# Reading an antibody interface on a MarR family regulator

The surface this antibody Fv covers runs from the end of a helix across a pair of strands and their connecting turn, then onto a second helix. It belongs to a MarR family transcriptional regulator from Halobacteria. Nothing here is measured in a laboratory: both the structures and the effects on binding are computed.

Target sequence: MRKSGKWMVLLDERILELFVESDEDYMSVSEIAEHPRIPYSSQYVGQRSRKLANHGLLYAVGNGMYTLTDEGEAYLKGEYNAAENGNAEVSTSEDAGETQDEA

Starting antibody: VH: EVQLQESGPGLVKPSQSLSLTCTVTGYSIISDYWWNWLRQLPGNKLEWMGYISPSGYTYYNPSLKRRISITRDTSKNQFFLQLNSVTTEDTATYYCAREDPFEHNALDYWGQGTSVTVSS VL: DIQMTQTTSSLSASLGDRVTISCRASQDIVNVLNWYQQKPDGTVKLLIYYASSLHSGVPSRFSGSGSGTDYSLTISNLDQDDIATYFCQQNFQRTPTFGGGTKLEIK

Predicted structure:
């Protein structure tokens, strides 16, 4: 079960999932916003992508380009608590048996 | 104009902790940029140490992760470096710098640097 | 980590010359490469970002080029103010790394 922070919204989940599903390691805000599963403007996608990067779930390489971090991948697997300030080691899946409701 | 200035002791004994302050004027450290620590070791070796984001998220160079802590005092617009268990290999000039990760992904403002010697 | 190599550690040239400083990455960094100038007093300034984009306030006689693993900084019409050490840096990976620097001297 994913361990979301109170700062997170549903679009954040959809953005992170695209990086796991994509053949590309890097995506622009435009590419994310054009995806059929993302029914939001590129402007809003850009705002959320910056927030994800400021919380360590994406890495910003500039010019609207992002890649998924180890923390972002661990978050999707329920192995990272997104309410924590970063640099935490990725938790093992053995401790992820408990479920959390997503807000 | 944005200015960064490092401060702290220039001499630290081995096995102790190194503590430095970066004072930022002309821009709020909780707005949009990442606030970095770097050092220049002997032989022109620039090494990135870590950053703190506007949200308070920190990320560190894996080579330093067990010894480094970056914190901030947002009321004073300062961010701090603590490096524990120092050795003579930590003798360097230390810099703080601002990073714009979203536009140019570069360190666009640097402090003047402060020299730190680790010696008995 | 991506290693950045500047094989030329120092370079001597005359006023008005054109010089090129090389930088190689150990893997493709997709143009996420920056150039910095460190003056003899230790002050550091950003010159070029994204391999070829000129930072605000930097003279147009500075230019950057390259792609993939091979990058260059070119300084045209060398000026006395260009006496410095020049560093390349990749910021493509989460652990940014720097080249060893190229010291430019005016003879």
């Amino acid at each position: 079960m994913r361990k979301s922070g109170k700062w997170m919204v549903l679009l954040d989940e959809r953005i992170l999932e695209l990086f796991v599903e994509s053949d590309e390691d890097y995506m622009s805000v435009s590419e994310i916003a054009e995806h059929p599963r993302i029914p939001y403007s590129s402007q809003y996608v850009g705002q959320r992508s910056r927030k994800l990067a400021n919380h360590g779930l994406l890495y910003a390489v500039g010019n609207g380009m992002y890649t998924l971090t180890d923390e972002g991948e661990a978050y999707l697997k329920g192995e990272y608590n997104a309410a924590e300030n970063g640099n935490a080691e990725v938790s093992t899946s053995e401790d992820a048996g408990e479920t959390q409701d997503e807000a | 104009e944005v200015q960064l200035q490092e401060s702290g002791p220039g001499l630290v004994k081995p096995s102790q902790s190194l503590s430095l302050t970066c004072t930022v004027t002309g821009y709020s450290i909780i707005s949009d940029y990442w606030w970095n620590w770097l050092r220049q070791l002997p032989g022109n070796k620039l090494e990135w140490m870590g950053y703190i984001s506007p949200s308070g998220y920190t990320y560190y160079n894996p080579s330093l992760k067990r010894r480094i802590s970056i914190t901030r005092d947002t009321s004073k617009n300062q961010f701090f470096l603590q490096l524990n268990s120092v050795t003579t290999e930590d003798t360097a000039t230390y810099y703080c710098a601002r990073e714009d990760p979203f536009e140019h992904n570069a360190l666009d403002y640097w402090g003047q640097g402060t020299s730190v010697t680790v010696s008995s | 980590d991506i290693q950045m190599t500047q094989t030329t550690s120092s370079l001597s040239a005359s006023l008005g010359d054109r010089v090129t400083i090389s930088c190689r990455a150990s893997q493709d960094i997709v143009n996420v490469l920056n150039w910095y100038q460190q003056k003899p007093d230790g002050t550091v300034k950003l010159l070029i970002y994204y391999a070829s984009s000129l930072h605000s306030g930097v003279p147009s006689r500075f230019s950057g080029s390259g792609s993939g693993t091979d990058y260059s900084l070119t300084i045209s019409n060398l000026d006395q103010d260009d006496i410095a050490t020049y560093f390349c840096q990749q910021n493509f990976q989460r652990t940014p790394t720097f080249g060893g620097g190229t010291k430019l001297e005016i003879k």

Antibody residues are labelled VH or VL and numbered sequentially along each chain. Each design is built on, and compared with, the current lead, initially the starting antibody.

## The target's strands and neighboring helix

VH Asn105 packs against target Val61 and hydrogen-bonds to its backbone, while VL Asn91 bonds to target Tyr59 through both backbone and side chain. What do VH Asn105→Ser and VL Asn91→Pro do together?

Result: Predicted affinity increases, and this design becomes the current lead. VH Ser105 still touches Val61 and VL Pro91 keeps the backbone bond, but both side-chain hydrogen bonds disappear. Proline may steady its loop, though neither mutation can be credited alone.

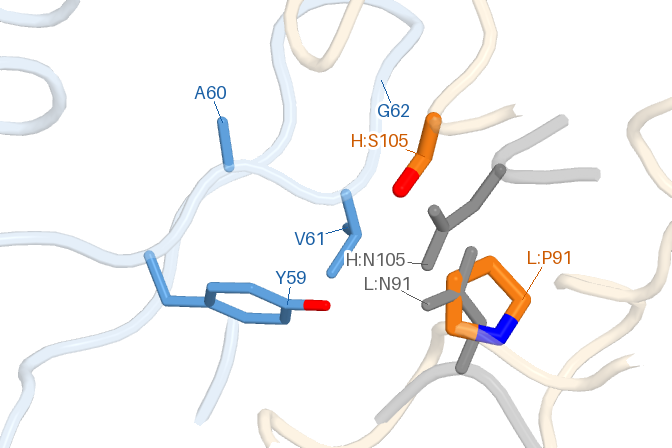
VH Asn105→Ser and VL Asn91→Pro beside target Tyr59 and Val61, with old side chains gray, new ones orange and target residues blue. Throughout, dashed lines are the polar contacts of just the one model drawn; the discussion ignores those that don't recur across predictions.

VH Trp34 lies against target Ala53 and Tyr59 and hydrogen-bonds to Asn54; VH Gly56 grazes the target's Gly86–Ala88 loop. How does VH Trp34→Ile with VH Gly56→Phe fare?

Result: The modelled interaction gets much weaker. VH Ile34 holds no lasting contact, and VH Phe56 only skims the loop. VH Phe102 also loses target Ala53 and Ala60, and VH Ser55 shifts its hydrogen bond from target Asn54 to His55. The large tryptophan ring may support the packing around it.

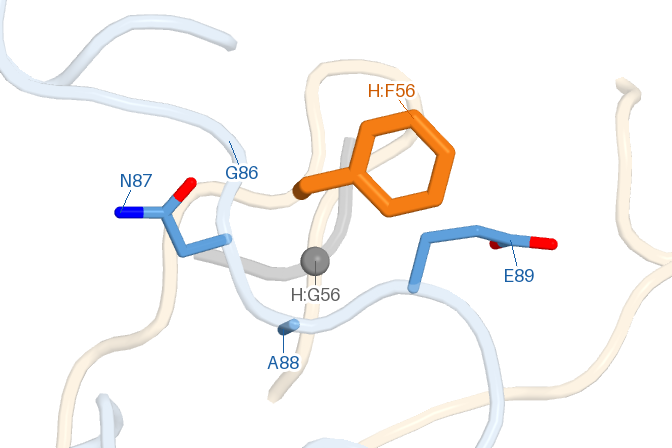
VH Gly56→Phe near target Gly86, Asn87 and Ala88.

## The margins of the contact surface

VH Ile52 rests on target Ala88, and VH Tyr59 brushes target Glu71. What follows from VH Ile52→Asn plus VH Tyr59→Leu?

Result: This design comes out far behind in the prediction, with no reliable placement on the target. The original side chains may help shape CDR-H2, but there are no new contacts to judge by.

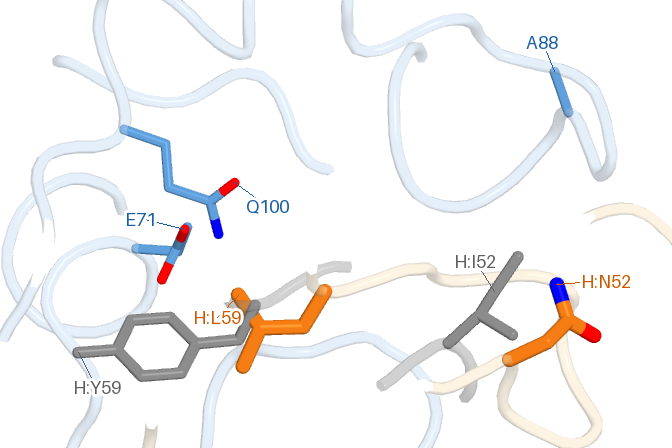
VH Ile52→Asn and VH Tyr59→Leu with target Glu71, Ala88 and Gln100.

VH His104 makes only glancing contact with target Gly62, while the backbone of VL Gln93 hydrogen-bonds to target Tyr59. What is the effect of VH His104→Asn and VL Gln93→Lys?

Result: The pair is computed to be strongly unfavorable, and the bound arrangement becomes uncertain. Lysine could in principle keep a backbone bond, so the old contacts do not explain the loss.

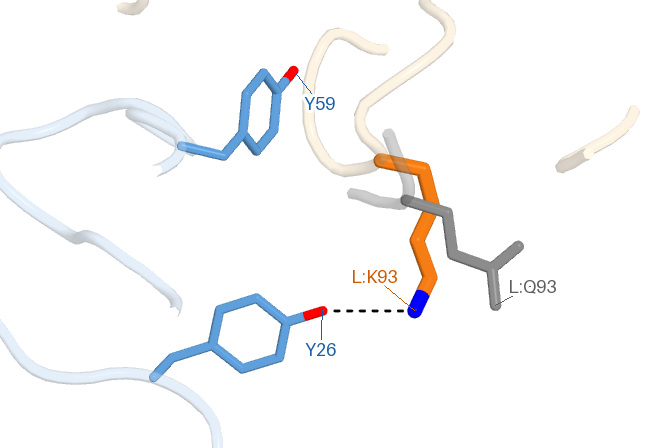
VL Gln93→Lys beside target Tyr26 and Tyr59.

VH Gly56 sits at the edge of the target's Gly86–Ala88 loop, and VH Tyr59 just reaches target Glu71. Where do VH Gly56→Arg and VH Tyr59→Thr leave the design?

Result: Predicted affinity decreases. VH Arg56 meets target Gly86 and forms a salt bridge with Glu89, and VH Asp32 gains bonds to target Arg50 and Asn54. However, VH Thr59 has no stable contact, and VH Ser55 again trades the target's Asn54 backbone for His55. Exposed salt bridges often repay little, perhaps too little to offset losing the tyrosine or glycine's backbone freedom.

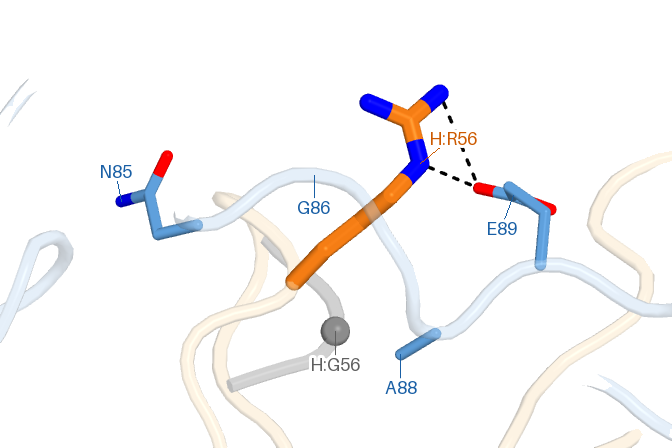
VH Gly56→Arg with target Gly86, Ala88 and Glu89.

## The heavy-chain loops over helix and strand

VH Ser53 sits against target Asn54 and hydrogen-bonds to its backbone; VH Ser105 touches target Val61. What happens with VH Ser53→Glu and VH Ser105→Leu?

Result: The modelled interaction weakens sharply, and no dependable complex emerges. Either longer side chain may crowd a site where serine fits closely.

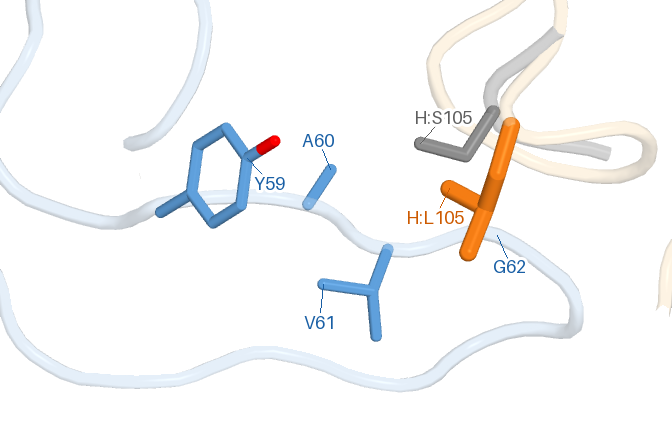
VH Ser105→Leu, overlaid on the earlier design's pose, beside target Tyr59 through Gly62.

VH Pro101 shares a backbone-to-backbone hydrogen bond with target Gly62. How does VH Pro101→Val compare?

Result: Predicted affinity is essentially unchanged, and the current lead keeps proline. Valine preserves the bond and adds packing against target Ala60. Because the bond uses the main chain, side-chain identity may matter less here.

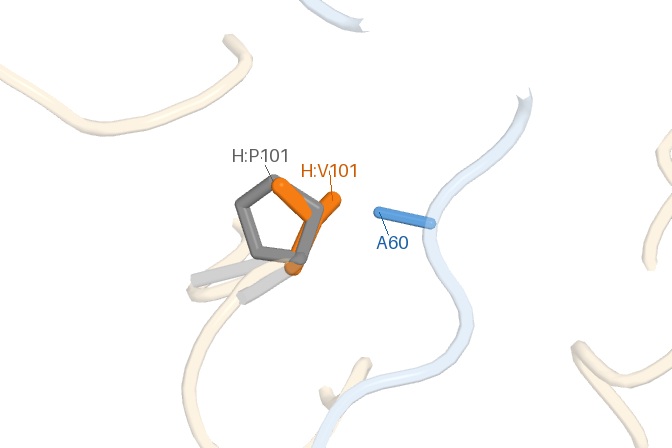
VH Pro101→Val next to target Ala60.

VH Phe102 nestles among target Arg50, Ala53, Asn54, Ala60 and Tyr66, its backbone bonded to Asn63. VH Ser53 holds the target's Asn54 backbone. What comes of VH Ser53→Leu with VH Phe102→Ile?

Result: Predicted affinity falls steeply, and the antibody's position cannot be trusted. Leucine lacks serine's hydroxyl, and branched isoleucine cannot mimic a flat ring; either could be responsible.

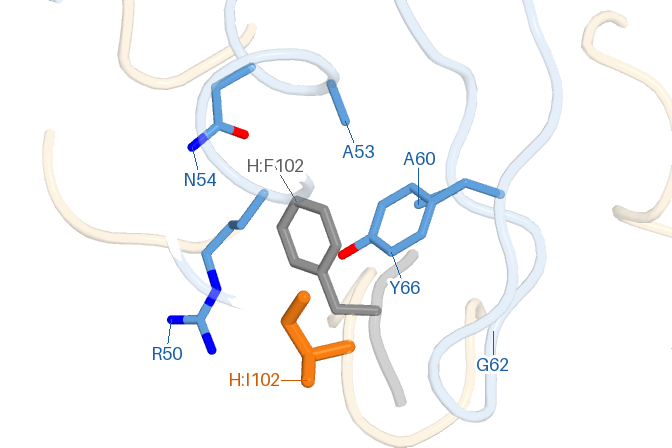
VH Phe102→Ile among target Arg50, Ala53, Asn54, Ala60 and Tyr66.

VH Tyr57 covers target His55 and Gly56 and hydrogen-bonds to Glu71. What does VH Tyr57→Leu do?

Result: On its own, this mutation is computed to be highly unfavorable, leaving no convincing binding geometry. The site probably needs the ring, its hydroxyl or both, and leucine supplies neither.

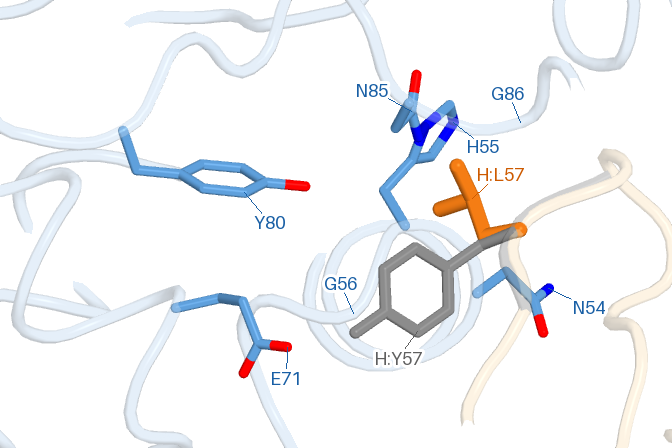
VH Tyr57→Leu, overlaid on the earlier design's pose, with target His55, Gly56 and Glu71.

## The light-chain periphery

VL Ser53, in CDR-L2, has no persistent contact with the target. What is expected of VL Ser53→Asn?

Result: The design comes out ahead in the prediction and becomes the current lead. Asparagine makes no lasting target contact either, so the contacts offer no explanation. An indirect effect on its loop is possible.

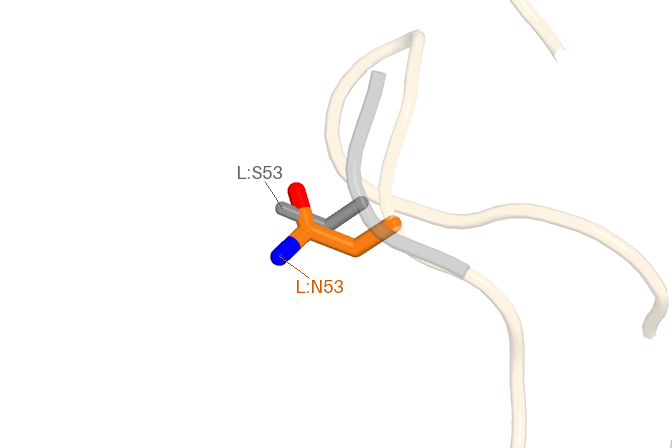
VL Ser53→Asn, with no target residue near enough to draw.

## Around target Asn54 and His55

VH Ser55 bonds to the backbone of target Asn54 and leans on His55, while VH Phe102 fills the space between target Arg50, Ala53, Asn54, Ala60 and Tyr66. How do VH Ser55→Asn and VH Phe102→Leu perform?

Result: The modelled interaction becomes far weaker. VH Asn55 bonds to His55 in place of the Asn54 backbone. VH Leu102 retains the backbone bond to target Asn63 but packs only against Arg50, which VH Asp32 now also touches. Lost aromatic packing and the redirected bond are both plausible causes.

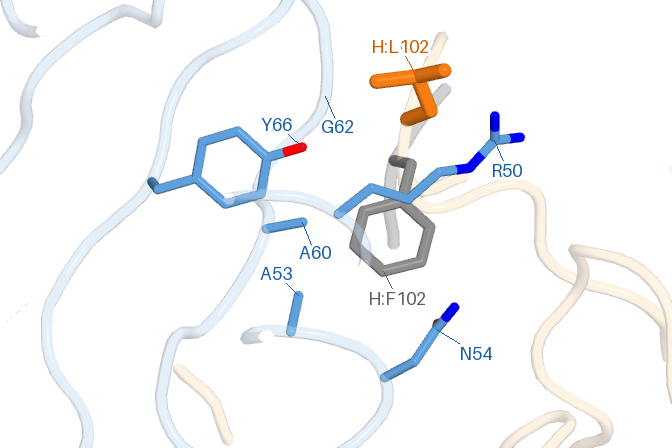
VH Phe102→Leu amid target Arg50, Ala53, Asn54, Ala60 and Tyr66.

VH Trp34 spans target Ala53, Asn54 and Tyr59, and VH Pro54 presses against that same Asn54. What changes with VH Trp34→Leu and VH Pro54→Thr?

Result: The prediction puts this design well behind the current lead. VH Thr54 gains a hydrogen bond to target Asn54, but VH Leu34 scarcely reaches that residue and VH Phe102 stops packing against it. As with isoleucine, a smaller aliphatic group seems a poor substitute for tryptophan, although losing proline may also matter.

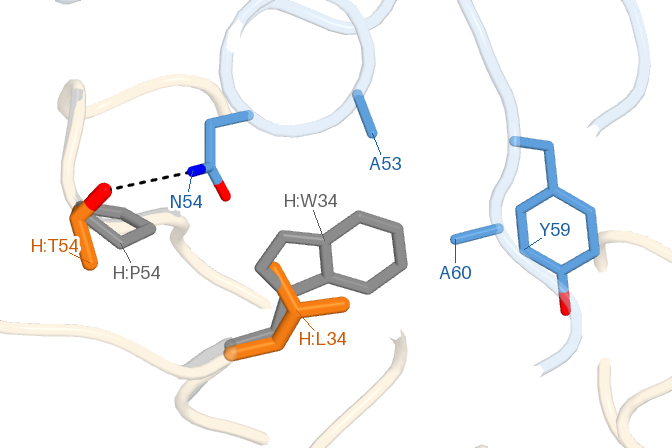
VH Trp34→Leu and VH Pro54→Thr beside target Ala53, Asn54 and Tyr59.

VH Ser55 contacts target His55 and the Asn54 backbone, whereas VL Val30 has no regular partner on the target. What do VH Ser55→Thr and VL Val30→Arg bring?

Result: The combination is computed to be favorable, and both mutations enter the current lead. VH Thr55 keeps the backbone hydrogen bond and now packs against Asn54 as well as His55. VL Arg30 lightly brushes target Tyr26 and Met65. Threonine's extra methyl group may improve the fit while its hydroxyl preserves the bond, but the two mutations are not tested separately.

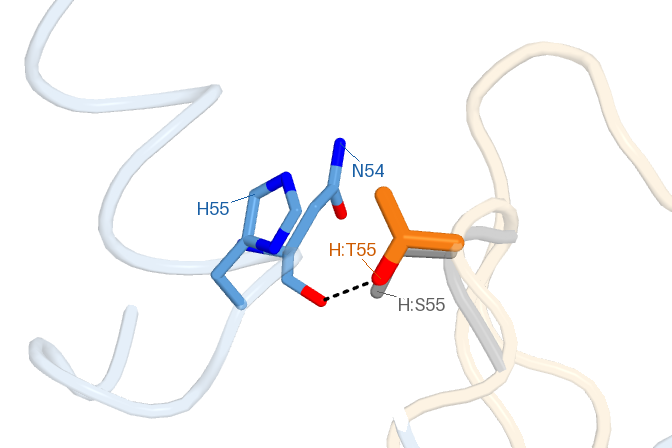
VH Ser55→Thr with target Asn54 and His55.

## The CDR-H2 flank and the CDR-H3 tip

VH Thr58 has marginal contact with target Ala88. How does the design respond to VH Thr58→Val?

Result: It comes out about level in the prediction, and threonine stays. Similarly shaped valine touches Ala88 just as lightly, suggesting that the hydroxyl contributes little.

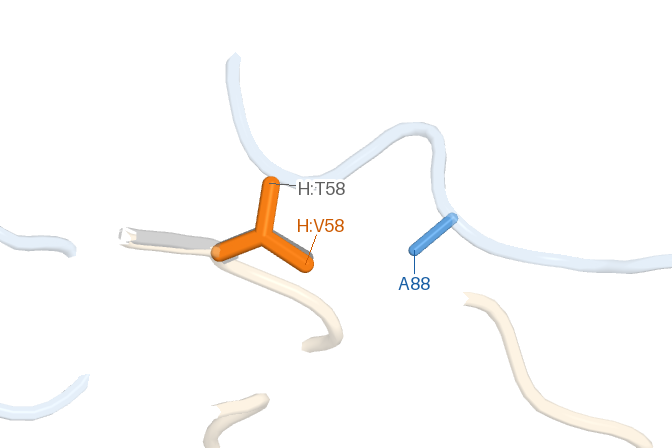
VH Thr58→Val near target Ala88.

VH Tyr57 engages target His55, Gly56 and Glu71, and VH Phe102 occupies its hollow between target Arg50 and Tyr66. What is the outcome of VH Tyr57→Asn with VH Phe102→Gln?

Result: Predicted affinity decreases greatly. VH Asn57 retains only His55. VH Gln102 touches and hydrogen-bonds to Arg50 and makes backbone bonds with target Asn63 and Gly64, while VH Ser105 gains a bond to the target's Ala60 backbone. These polar contacts apparently cannot replace what the two aromatic side chains provide.

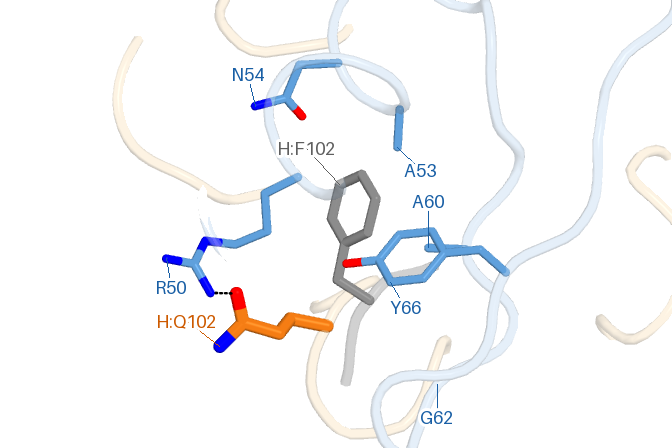
VH Phe102→Gln with target Arg50, Ala53, Asn54, Ala60 and Tyr66.

## The whole interface

The best design overall carries VH Ser55→Thr, VH Asn105→Ser, VL Val30→Arg, VL Ser53→Asn and VL Asn91→Pro. It comes out far ahead of the starting antibody in the prediction, with a confidently modelled interface.

Final antibody: VH: EVQLQESGPGLVKPSQSLSLTCTVTGYSIISDYWWNWLRQLPGNKLEWMGYISPTGYTYYNPSLKRRISITRDTSKNQFFLQLNSVTTEDTATYYCAREDPFEHSALDYWGQGTSVTVSS VL: DIQMTQTTSSLSASLGDRVTISCRASQDIRNVLNWYQQKPDGTVKLLIYYASNLHSGVPSRFSGSGSGTDYSLTISNLDQDDIATYFCQQPFQRTPTFGGGTKLEIK

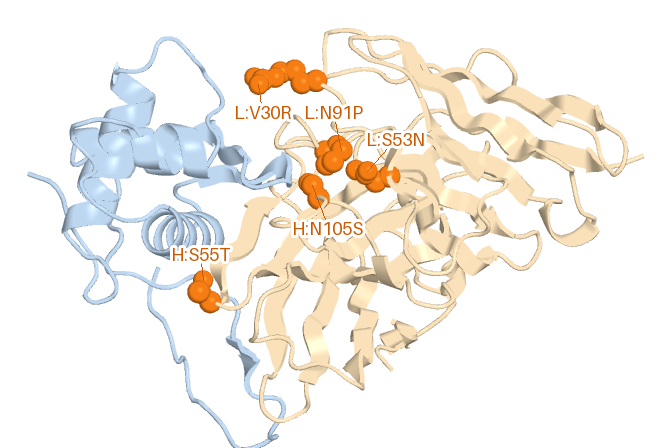
The final complex, with the target pale blue, the antibody pale orange and side chains that differ from the start shown as orange spheres.

In this model, framework residues VH Thr71 and Arg72 also engage target Ala88 through Val90. VL Phe92 meets target Tyr26, and VL Arg94 lies against target Tyr59 and Thr69 while forming a salt bridge with Glu71. No mutation tests how much these contacts matter.

The predictions favor aromatic side chains around the end of the target's helix: VH Trp34 against Ala53 and Tyr59, VH Phe102 between helix and strands, and VH Tyr57 across His55 and Gly56 toward Glu71. Of these, only VH Tyr57 is tested by a single mutation. They also favor small hydroxyl-bearing residues at VH 53 and 55 that bond to the target's Asn54 backbone, and serine at VH 105 paired with proline at VL 91 along the strand. Valine is tolerated at VH 58 and 101.

The changes to avoid, by these predictions, are swapping those aromatic rings for aliphatic or amide groups and putting long side chains where the small ones fit. New hydrogen bonds or salt bridges do not by themselves make the modelled interaction stronger.